# Nanobody variants against a Rhizobiaceae peptidase-domain protein

An aspartate on a short helix was the most distinctive residue of this site, drawing hydrogen bonds from five consecutive residues of the starting nanobody. The target was a peptidase S24/S26A/S26B/S26C domain-containing protein from Rhizobiaceae. All structures and outcomes were computed rather than measured, and real binding may differ.

Target sequence: MCSIIETIPPENFLSPRFRVHPVMGDAMEPTFRGGRDYALLAPVTSYRGEGIYLVNIGAGVDLFRVCSAFDGKGGLRLSQENPRCETLSVSLEHFDDVVIAIVIADIRPRDERFLRQS

Starting nanobody: EVQLLESGGGLVQPGGSLRLSCAASGFTLSDYIMSWVRQAPGKGPEWVSGIGRSKGSTYYADSVKGRFTISRDNSKNTLYLQMNSLRAEDTAVYYCARISVVGYDIDGYIDYRGQGTLVTVSS

Co-folded model of the target and the binder:
Amino acid sequence: MCSIIETIPPENFLSPRFRVHPVMGDAMEPTFRGGRDYALLAPVTSYRGEGIYLVNIGAGVDLFRVCSAFDGKGGLRLSQENPRCETLSVSLEHFDDVVIAIVIADIRPRDERFLRQS
Amino acid sequence: EVQLLESGGGLVQPGGSLRLSCAASGFTLSDYIMSWVRQAPGKGPEWVSGIGRSKGSTYYADSVKGRFTISRDNSKNTLYLQMNSLRAEDTAVYYCARISVVGYDIDGYIDYRGQGTLVTVSS
């Protein structure tokens, strides 16, 4: 008999491997409220399936939702959650060349008073 | 120990060219996303160019597109920035930077940078 459910040890959420990324602007609305919400990032160097990733593909880094482009070639479609933003298509090889991190959790503060105190 | 050492800066006339070098040690360049960042006197840092990992996809700020070329030589573990058609506004200290989401660096996505090399574009 084996268990199919285990909780994640709480201390694993505090790993120095992870980075809390403040989400700014409206490009990831409504998934992240710009200026109020944060993303917990884990480093990756390759595509790990559909998700939200931090990618360096221009004049800086930004968050994109990434999924299959369904092009028969393994290509990926990068979009932002705000439908006003344009989408991009890239090859898997190109994506693996420039990806920095995957979002592993959303952080939506409830009481910012405790986060503003050192 | 990770080290980045920039060189190749100097005084050049408008329209001239320079090639900057960044010698890396303690890591393999092609395992990391690398960037050039510059800081003009009295201004904040400005991202200039970046290069991806093994495939080496390249990216440029609009202000330098068509004039600057980032490259690397993996046999020498050295990153380059070829700067052509230089203008007075390109005057800055140029830094090479290693991009990482993890580590001890509190500047966001830069975990190591060099001491910089000064480029002065002046008549």
């Amino acid at each position: 008999m084996c268990s199919i459910i285990e909780t994640i040890p709480p201390e694993n959420f505090l790993s120095p491997r992870f980075r809390v990324h403040p989400v700014m602007g409206d490009a990831m609305e409504p998934t992240f409220r710009g200026g109020r919400d944060y993303a917990l990032l884990a480093p990756v160097t390759s595509y790990r399936g559909e998700g939200i990733y931090l990618v360096n593909i221009g004049a800086g880094v930004d968050l994109f939702r990434v999924c299959s482009a369904f092009d028969g070639k393994g290509g990926l479609r990068l979009s932002q959650e705000n439908p006003r933003c344009e989408t991009l298509s890239v090859s898997l090889e190109h994506f693996d060349d420039v990806v920095i991190a995957i979002v592993i959790a959303d952080i939506r503060p409830r009481d910012e008073r405790f986060l503003r105190q050192s | 120990e990770v080290q980045l050492l920039e060189s190749g800066g100097g005084l050049v006339q408008p329209g001239g060219s320079l090639r900057l070098s960044c010698a890396a040690s303690g890591f393999t360049l092609s395992d990391y996303i690398m960037s050039w960042v510059r800081q003009a006197p009295g201004k904040g840092p400005e991202w200039v160019s970046g290069i991806g990992r093994s495939k080496g996809s390249t990216y440029y700020a609009d202000s330098v597109k068509g004039r600057f070329t980032i490259s690397r030589d993996n046999s020498k573990n050295t990153l380059y920035l070829q700067m052509n058609s230089l203008r007075a506004e390109d005057t800055a200290v140029y830094y090479c930077a290693r991009i990482s989401v993890v580590g001890y660096d509190i500047d966001g996505y830069i975990d190591y940078r060099g001491q910089g090399t000064l480029v002065t574009v002046s008549s």

Numbering is sequential along each chain and follows no antibody scheme. The binder's CDR2 loop surrounded that aspartate, target Asp97, while CDR3 lay against target strands bearing Arg19, His21, Leu41 and Ile100. Each candidate was made by mutating the running best binder and was compared with it.

## CDR3 and the target strands

Val102Phe enlarged a CDR3 side chain that had rested against target Arg17 alone. Predicted binding improved, and the variant became the running best. The ring reached target Arg17, Phe18, Arg19 and Pro43, suggesting that a longer hydrophobic side chain suited this position better than valine.

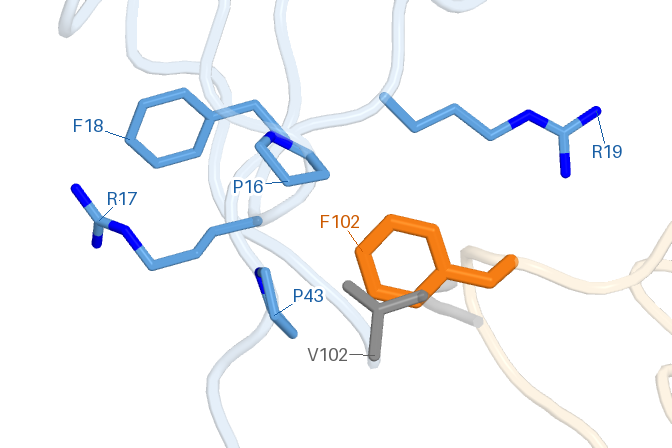
Val102Phe, with the old side chain in gray, the new one in orange, and target residues including Arg17, Phe18, Arg19 and Pro43 in blue. The close-ups each come from a single predicted structure, whose polar contacts are dashed; the text follows the consensus of the predictions, so the two can differ.

Gly108Arg replaced a CDR3 glycine that grazed target Val61. According to the prediction, the variant bound much like the running best, which was retained. The arginine found no stable partner on the target and probably faced solvent.

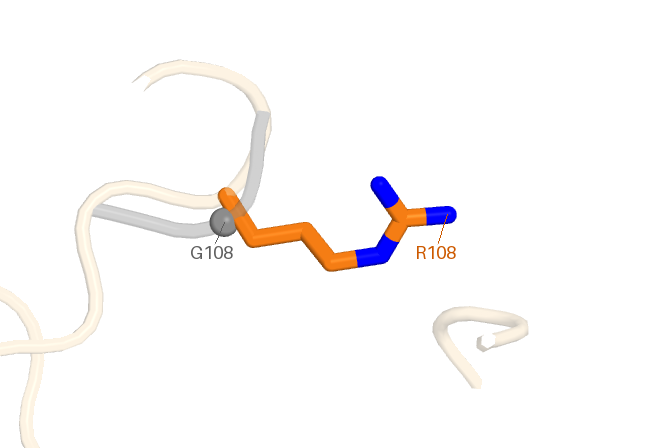
Gly108Arg, with no target residue near enough to be drawn.

## CDR2, the target helix and adjoining surfaces

Gly52Asn added a side chain where CDR2 lightly touched target Asp97 and Val98. Modelled binding worsened, and the mutation was dropped. The asparagine contacted both residues and hydrogen-bonded to target Asn56, but binder Ser57 lost bonds to target His94 and Asp97. The added bulk may have displaced the loop.

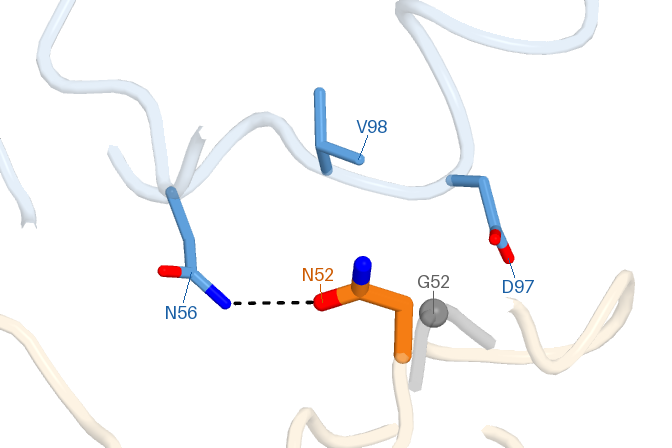
Gly52Asn beside target Asn56, Asp97 and Val98.

Lys55Arg exchanged a CDR2 residue that lay against target Asp97 and bonded to it through the backbone. Neither design was the better predicted binder, so the running best stood. Arginine added contact with target Glu93 but kept the same charge and backbone bond, which may explain the tie.

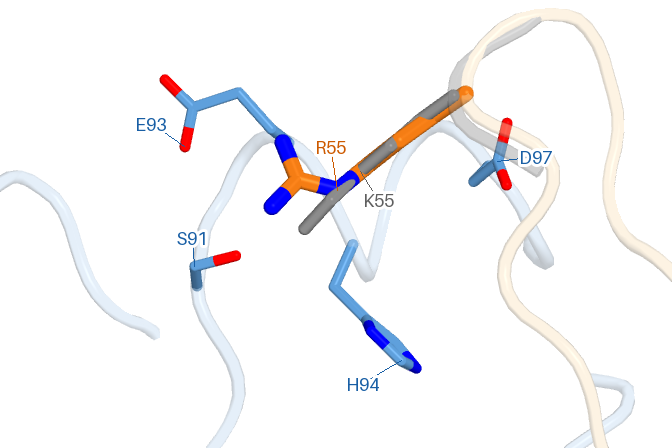
Lys55Arg near target Glu93, His94 and Asp97.

Lys55Ser + Val101Pro changed that lysine and a CDR3 valine touching target Leu41, Pro43 and Ala101. The computed consequence was preserved binding, and the pair was not adopted. Serine met target Glu93, and proline met target Pro43 and Ile100. Their backbone bonds, to target Asp97 and Arg19 respectively, survived and perhaps mattered more than the side chains.

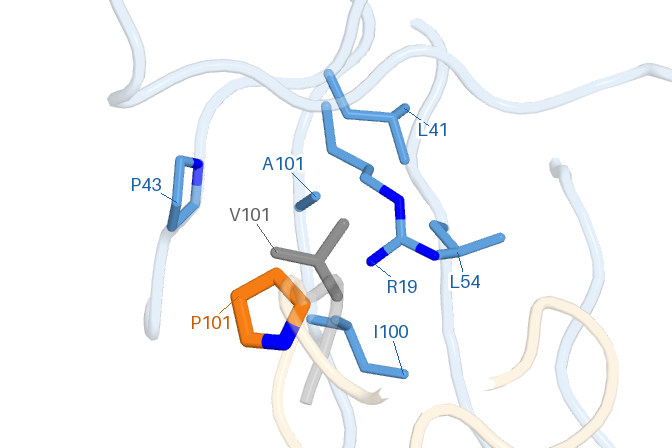
Val101Pro among target Arg19, Leu41, Pro43, Ile100 and Ala101.

Ser57Arg removed a CDR2 hydroxyl that hydrogen-bonded to target His94 and Asp97. Predicted binding remained comparable, and serine stayed. Arginine leaned on His94 and kept the backbone bond to Asp97, while a new salt bridge from binder Lys55 to target Glu93 may have offset the lost bonds.

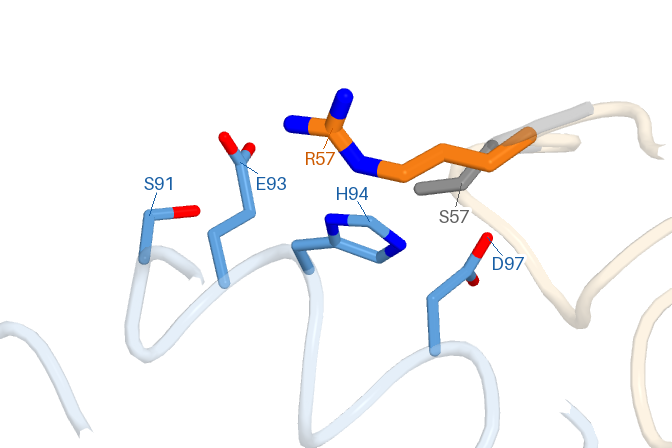
Ser57Arg near target Glu93, His94 and Asp97.

Ser35Gly + Arg53Tyr altered a CDR1 serine that brushed target Asn56 and a CDR2 arginine that touched target Thr45 and Asp97 and bonded to the target backbone at Asp96 and Val99. The variant was predicted to bind worse than the running best and was discarded. Glycine made no lasting contact, tyrosine lacked the Asp96 bond, and binder Ser57 lost its bond to target His94. Either mutation could have been responsible.

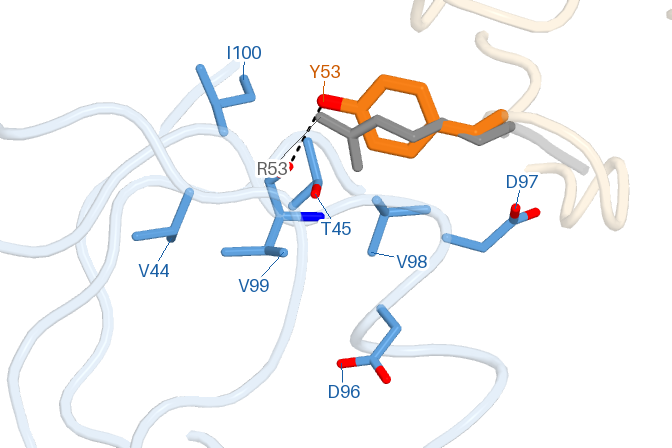
Arg53Tyr beside target Thr45, Asp96, Asp97 and Val99.

## Both loops across the strands and helix

Gly103Arg + Tyr109Gly changed two CDR3 residues: the glycine's backbone bonded to target Arg19, and the tyrosine bonded to target His21 while covering target Leu54 and Val61. Binding worsened in the model, and the pair was rejected. Neither new residue held a target contact. Stripping the ring from a hydrophobic patch was a plausible cost, as was placing a positive charge near Arg19, but the two were not separated.

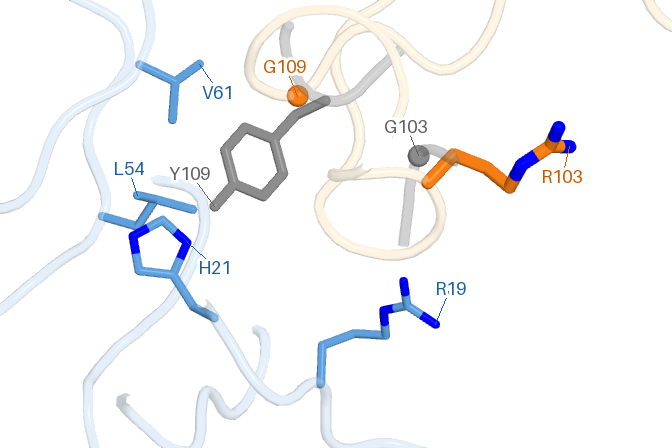
Gly103Arg + Tyr109Gly with target Arg19, His21, Leu54 and Val61.

Arg53Asn + Lys55Gln neutralized two CDR2 residues that both contacted target Asp97. Neither the variant nor the running best was the better computed binder, so nothing was carried forward. Both positions kept a backbone bond to Asp97, although asparagine no longer reached target Thr45, Asp96 or Val99. The arginine's longer reach therefore seemed dispensable, at least in this pairing.

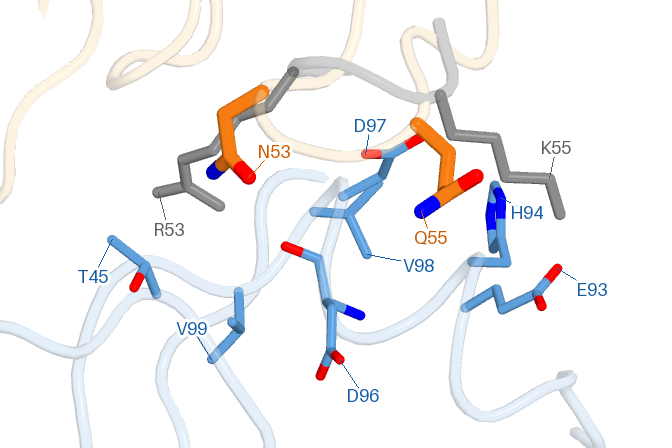
Arg53Asn + Lys55Gln near target Thr45, Glu93, Asp96 and Asp97.

Lys55Arg + Asp107Leu combined the earlier exchange beside target Asp97 with mutation of a CDR3 aspartate that had no persistent target contact. The predicted consequence was preserved binding, leaving the running best in place. Arginine touched target Glu93, His94 and Asp97, while leucine apparently found no surface to bury itself against.

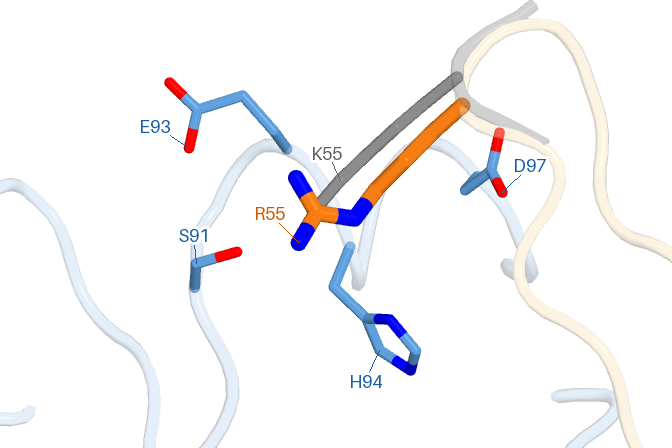
Lys55Arg alongside target Glu93, His94 and Asp97.

Gly56Asp replaced a CDR2 glycine whose backbone bonded to target Asp97. Modelled binding remained comparable, and the mutation was not kept. The bond persisted despite the added negative charge, presumably because it required no particular side chain.

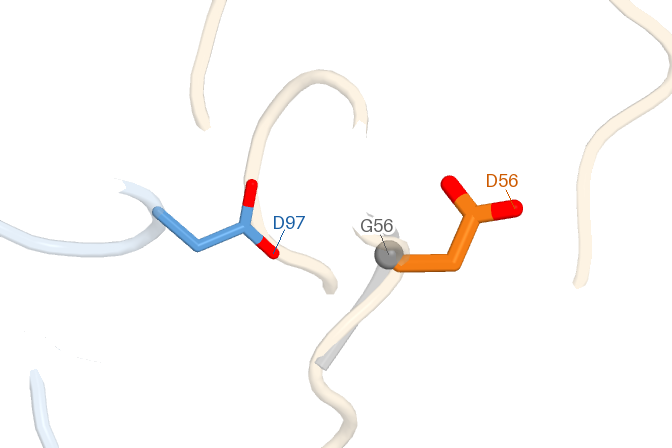
Gly56Asp beside target Asp97.

Gly52Asn + Phe102Trp changed the glycine next to target Asp97 and Val98 and the ring spanning target Arg17, Phe18, Arg19 and Pro43. According to the prediction, this candidate bound worse than the running best, and it was set aside. Tryptophan lost Pro43 but made a backbone bond to Arg19, while asparagine again bonded to target Asn56. Because Gly52Asn had been unfavorable alone, tryptophan could not be assigned the blame.

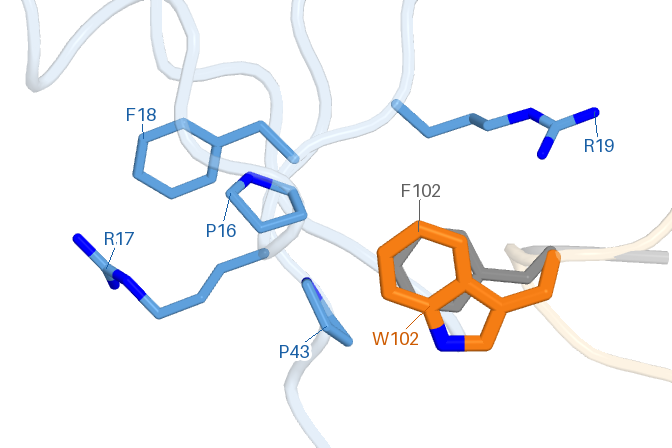
Phe102Trp with target Arg17, Phe18, Arg19 and Pro43.

Phe102Met replaced the same ring with a flexible hydrophobic chain. Computed binding held, and phenylalanine stayed. Methionine lost the ring's packing but made a backbone bond to target Arg19, and binder Asp105 reached target Pro22. These contacts may have compensated, so an aromatic ring did not appear essential.

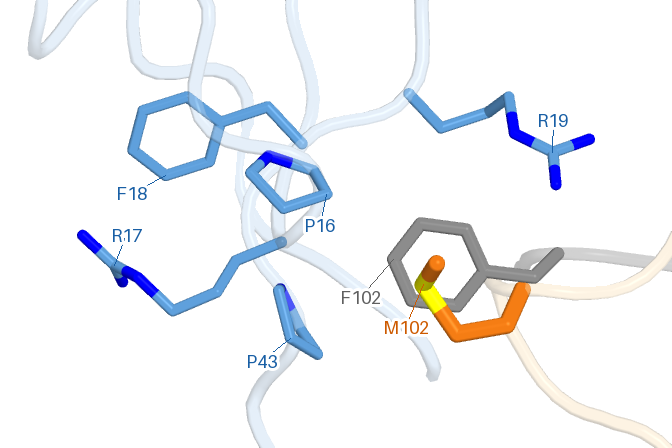
Phe102Met with target Arg17, Phe18, Arg19 and Pro43.

Ile99Asp + Gly103Asp put two carboxylates into CDR3, where isoleucine had touched target Ile100 and glycine had bonded to target Arg19. Of the two designs, the better predicted binder was the running best, which was retained. Both aspartates made only marginal contact, and binder Val101, Phe102 and Tyr109 each lost a packing partner. Charge beside a hydrophobic surface, loss of the glycine, or both may have unsettled the loop.

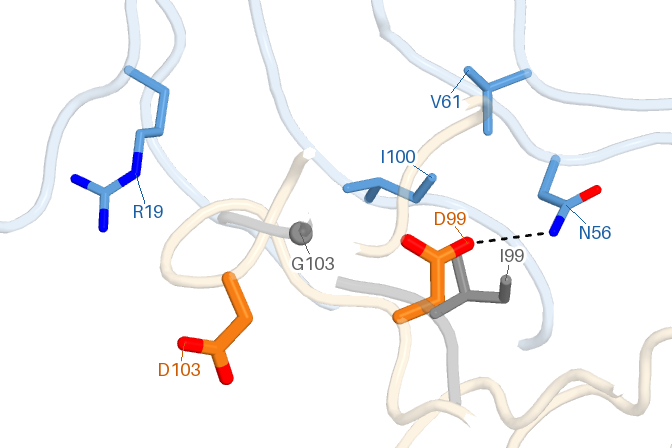
Ile99Asp + Gly103Asp near target Arg19, Asn56, Val61 and Ile100.

## The CDR2 turn and the CDR3 rim

Ser57Leu placed a hydrophobic side chain where serine bonded to target His94 and Asp97. The expected consequence was preserved binding, and the running best was unchanged. Leucine lay against both residues and kept the backbone bond to Asp97, so nonpolar contact seemed to substitute for the hydroxyl.

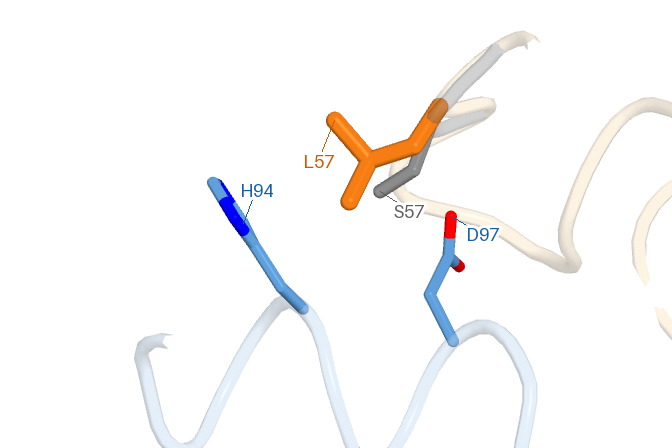
Ser57Leu beside target His94 and Asp97.

Gly56Ser + Ser57Ile changed that serine together with the adjacent glycine, another backbone partner of target Asp97. Predicted binding improved greatly, and this candidate became the running best. Both backbone bonds remained, and isoleucine touched target Val98 as well as His94 and Asp97. Elsewhere, binder Trp47 and Asp107 gained bonds to the target backbone at Gly58 and Val61, respectively. The branch close to isoleucine's backbone may have supplied the Val98 contact that leucine and arginine lacked, although neither mutation was tested alone.

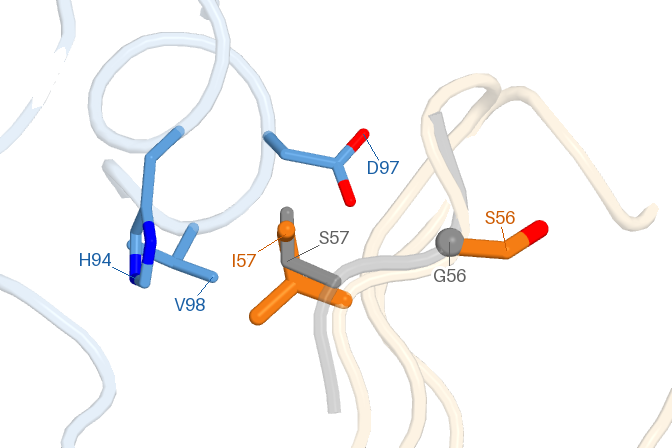
Gly56Ser + Ser57Ile with target His94, Asp97 and Val98.

Lys55Gly + Asp105Ala trimmed the CDR2 lysine, then touching target Glu93 and Asp97, and a CDR3 aspartate with no stable target partner. The variant was predicted to bind better than the running best and replaced it. Glycine only skimmed Asp97, whereas alanine settled against target Pro22. Binder Ser54 gained a bond to Asp97 as binder Ser56 lost one. A more flexible turn or the small nonpolar contact could have contributed, but their effects were not isolated.

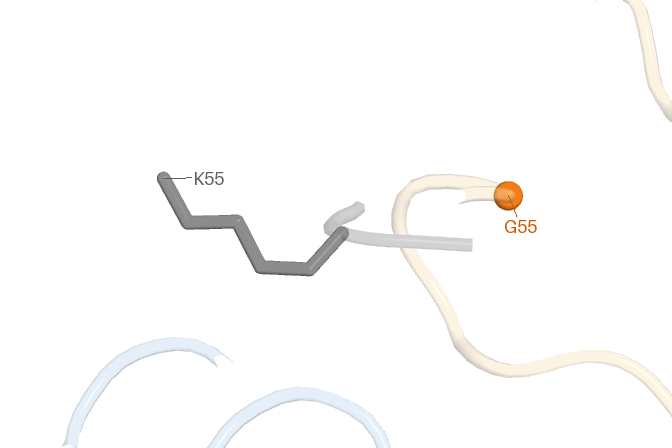
Lys55Gly, with the old binder laid onto the new pose and no target residue near enough to be drawn.

## The interface as a whole

The best design overall carried Lys55Gly + Gly56Ser + Ser57Ile + Val102Phe + Asp105Ala. It was predicted to bind far better than the starting nanobody, with a confidently modelled interface.

Final nanobody: EVQLLESGGGLVQPGGSLRLSCAASGFTLSDYIMSWVRQAPGKGPEWVSGIGRSGSITYYADSVKGRFTISRDNSKNTLYLQMNSLRAEDTAVYYCARISVFGYAIDGYIDYRGQGTLVTVSS

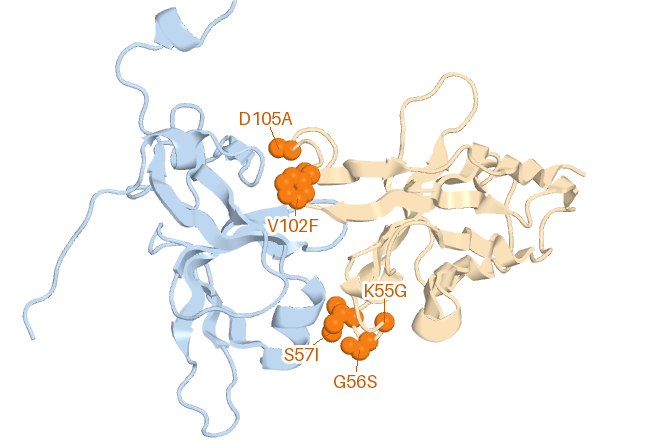
The final complex, with the target in pale blue, the binder in pale orange and side chains that differ from the start as orange spheres.

At the target helix, the predictions favored a CDR2 that hydrogen-bonded to target Asp97, largely through its backbone, and covered target Val98 with hydrophobic side chains. The best arrangement paired binder Ser56 with Ile57, supported by binder Ile33 and Tyr59, while framework Trp47 covered target Gly58 and Ala59. Binder position 55 tolerated varied residues and needed no positive charge.

In CDR3, they favored nonpolar or aromatic contact: binder Ile99 on target Ile100, a compact residue at 101 on target Pro43, phenylalanine or methionine at 102, and Tyr109 across target His21, Leu54 and Val61. They argued against replacing binder Gly52 with the bulkier asparagine. On the weaker evidence of paired mutations, they also disfavored charge at binder positions 99 and 103, removal of the Tyr109 ring, and Ser35Gly + Arg53Tyr.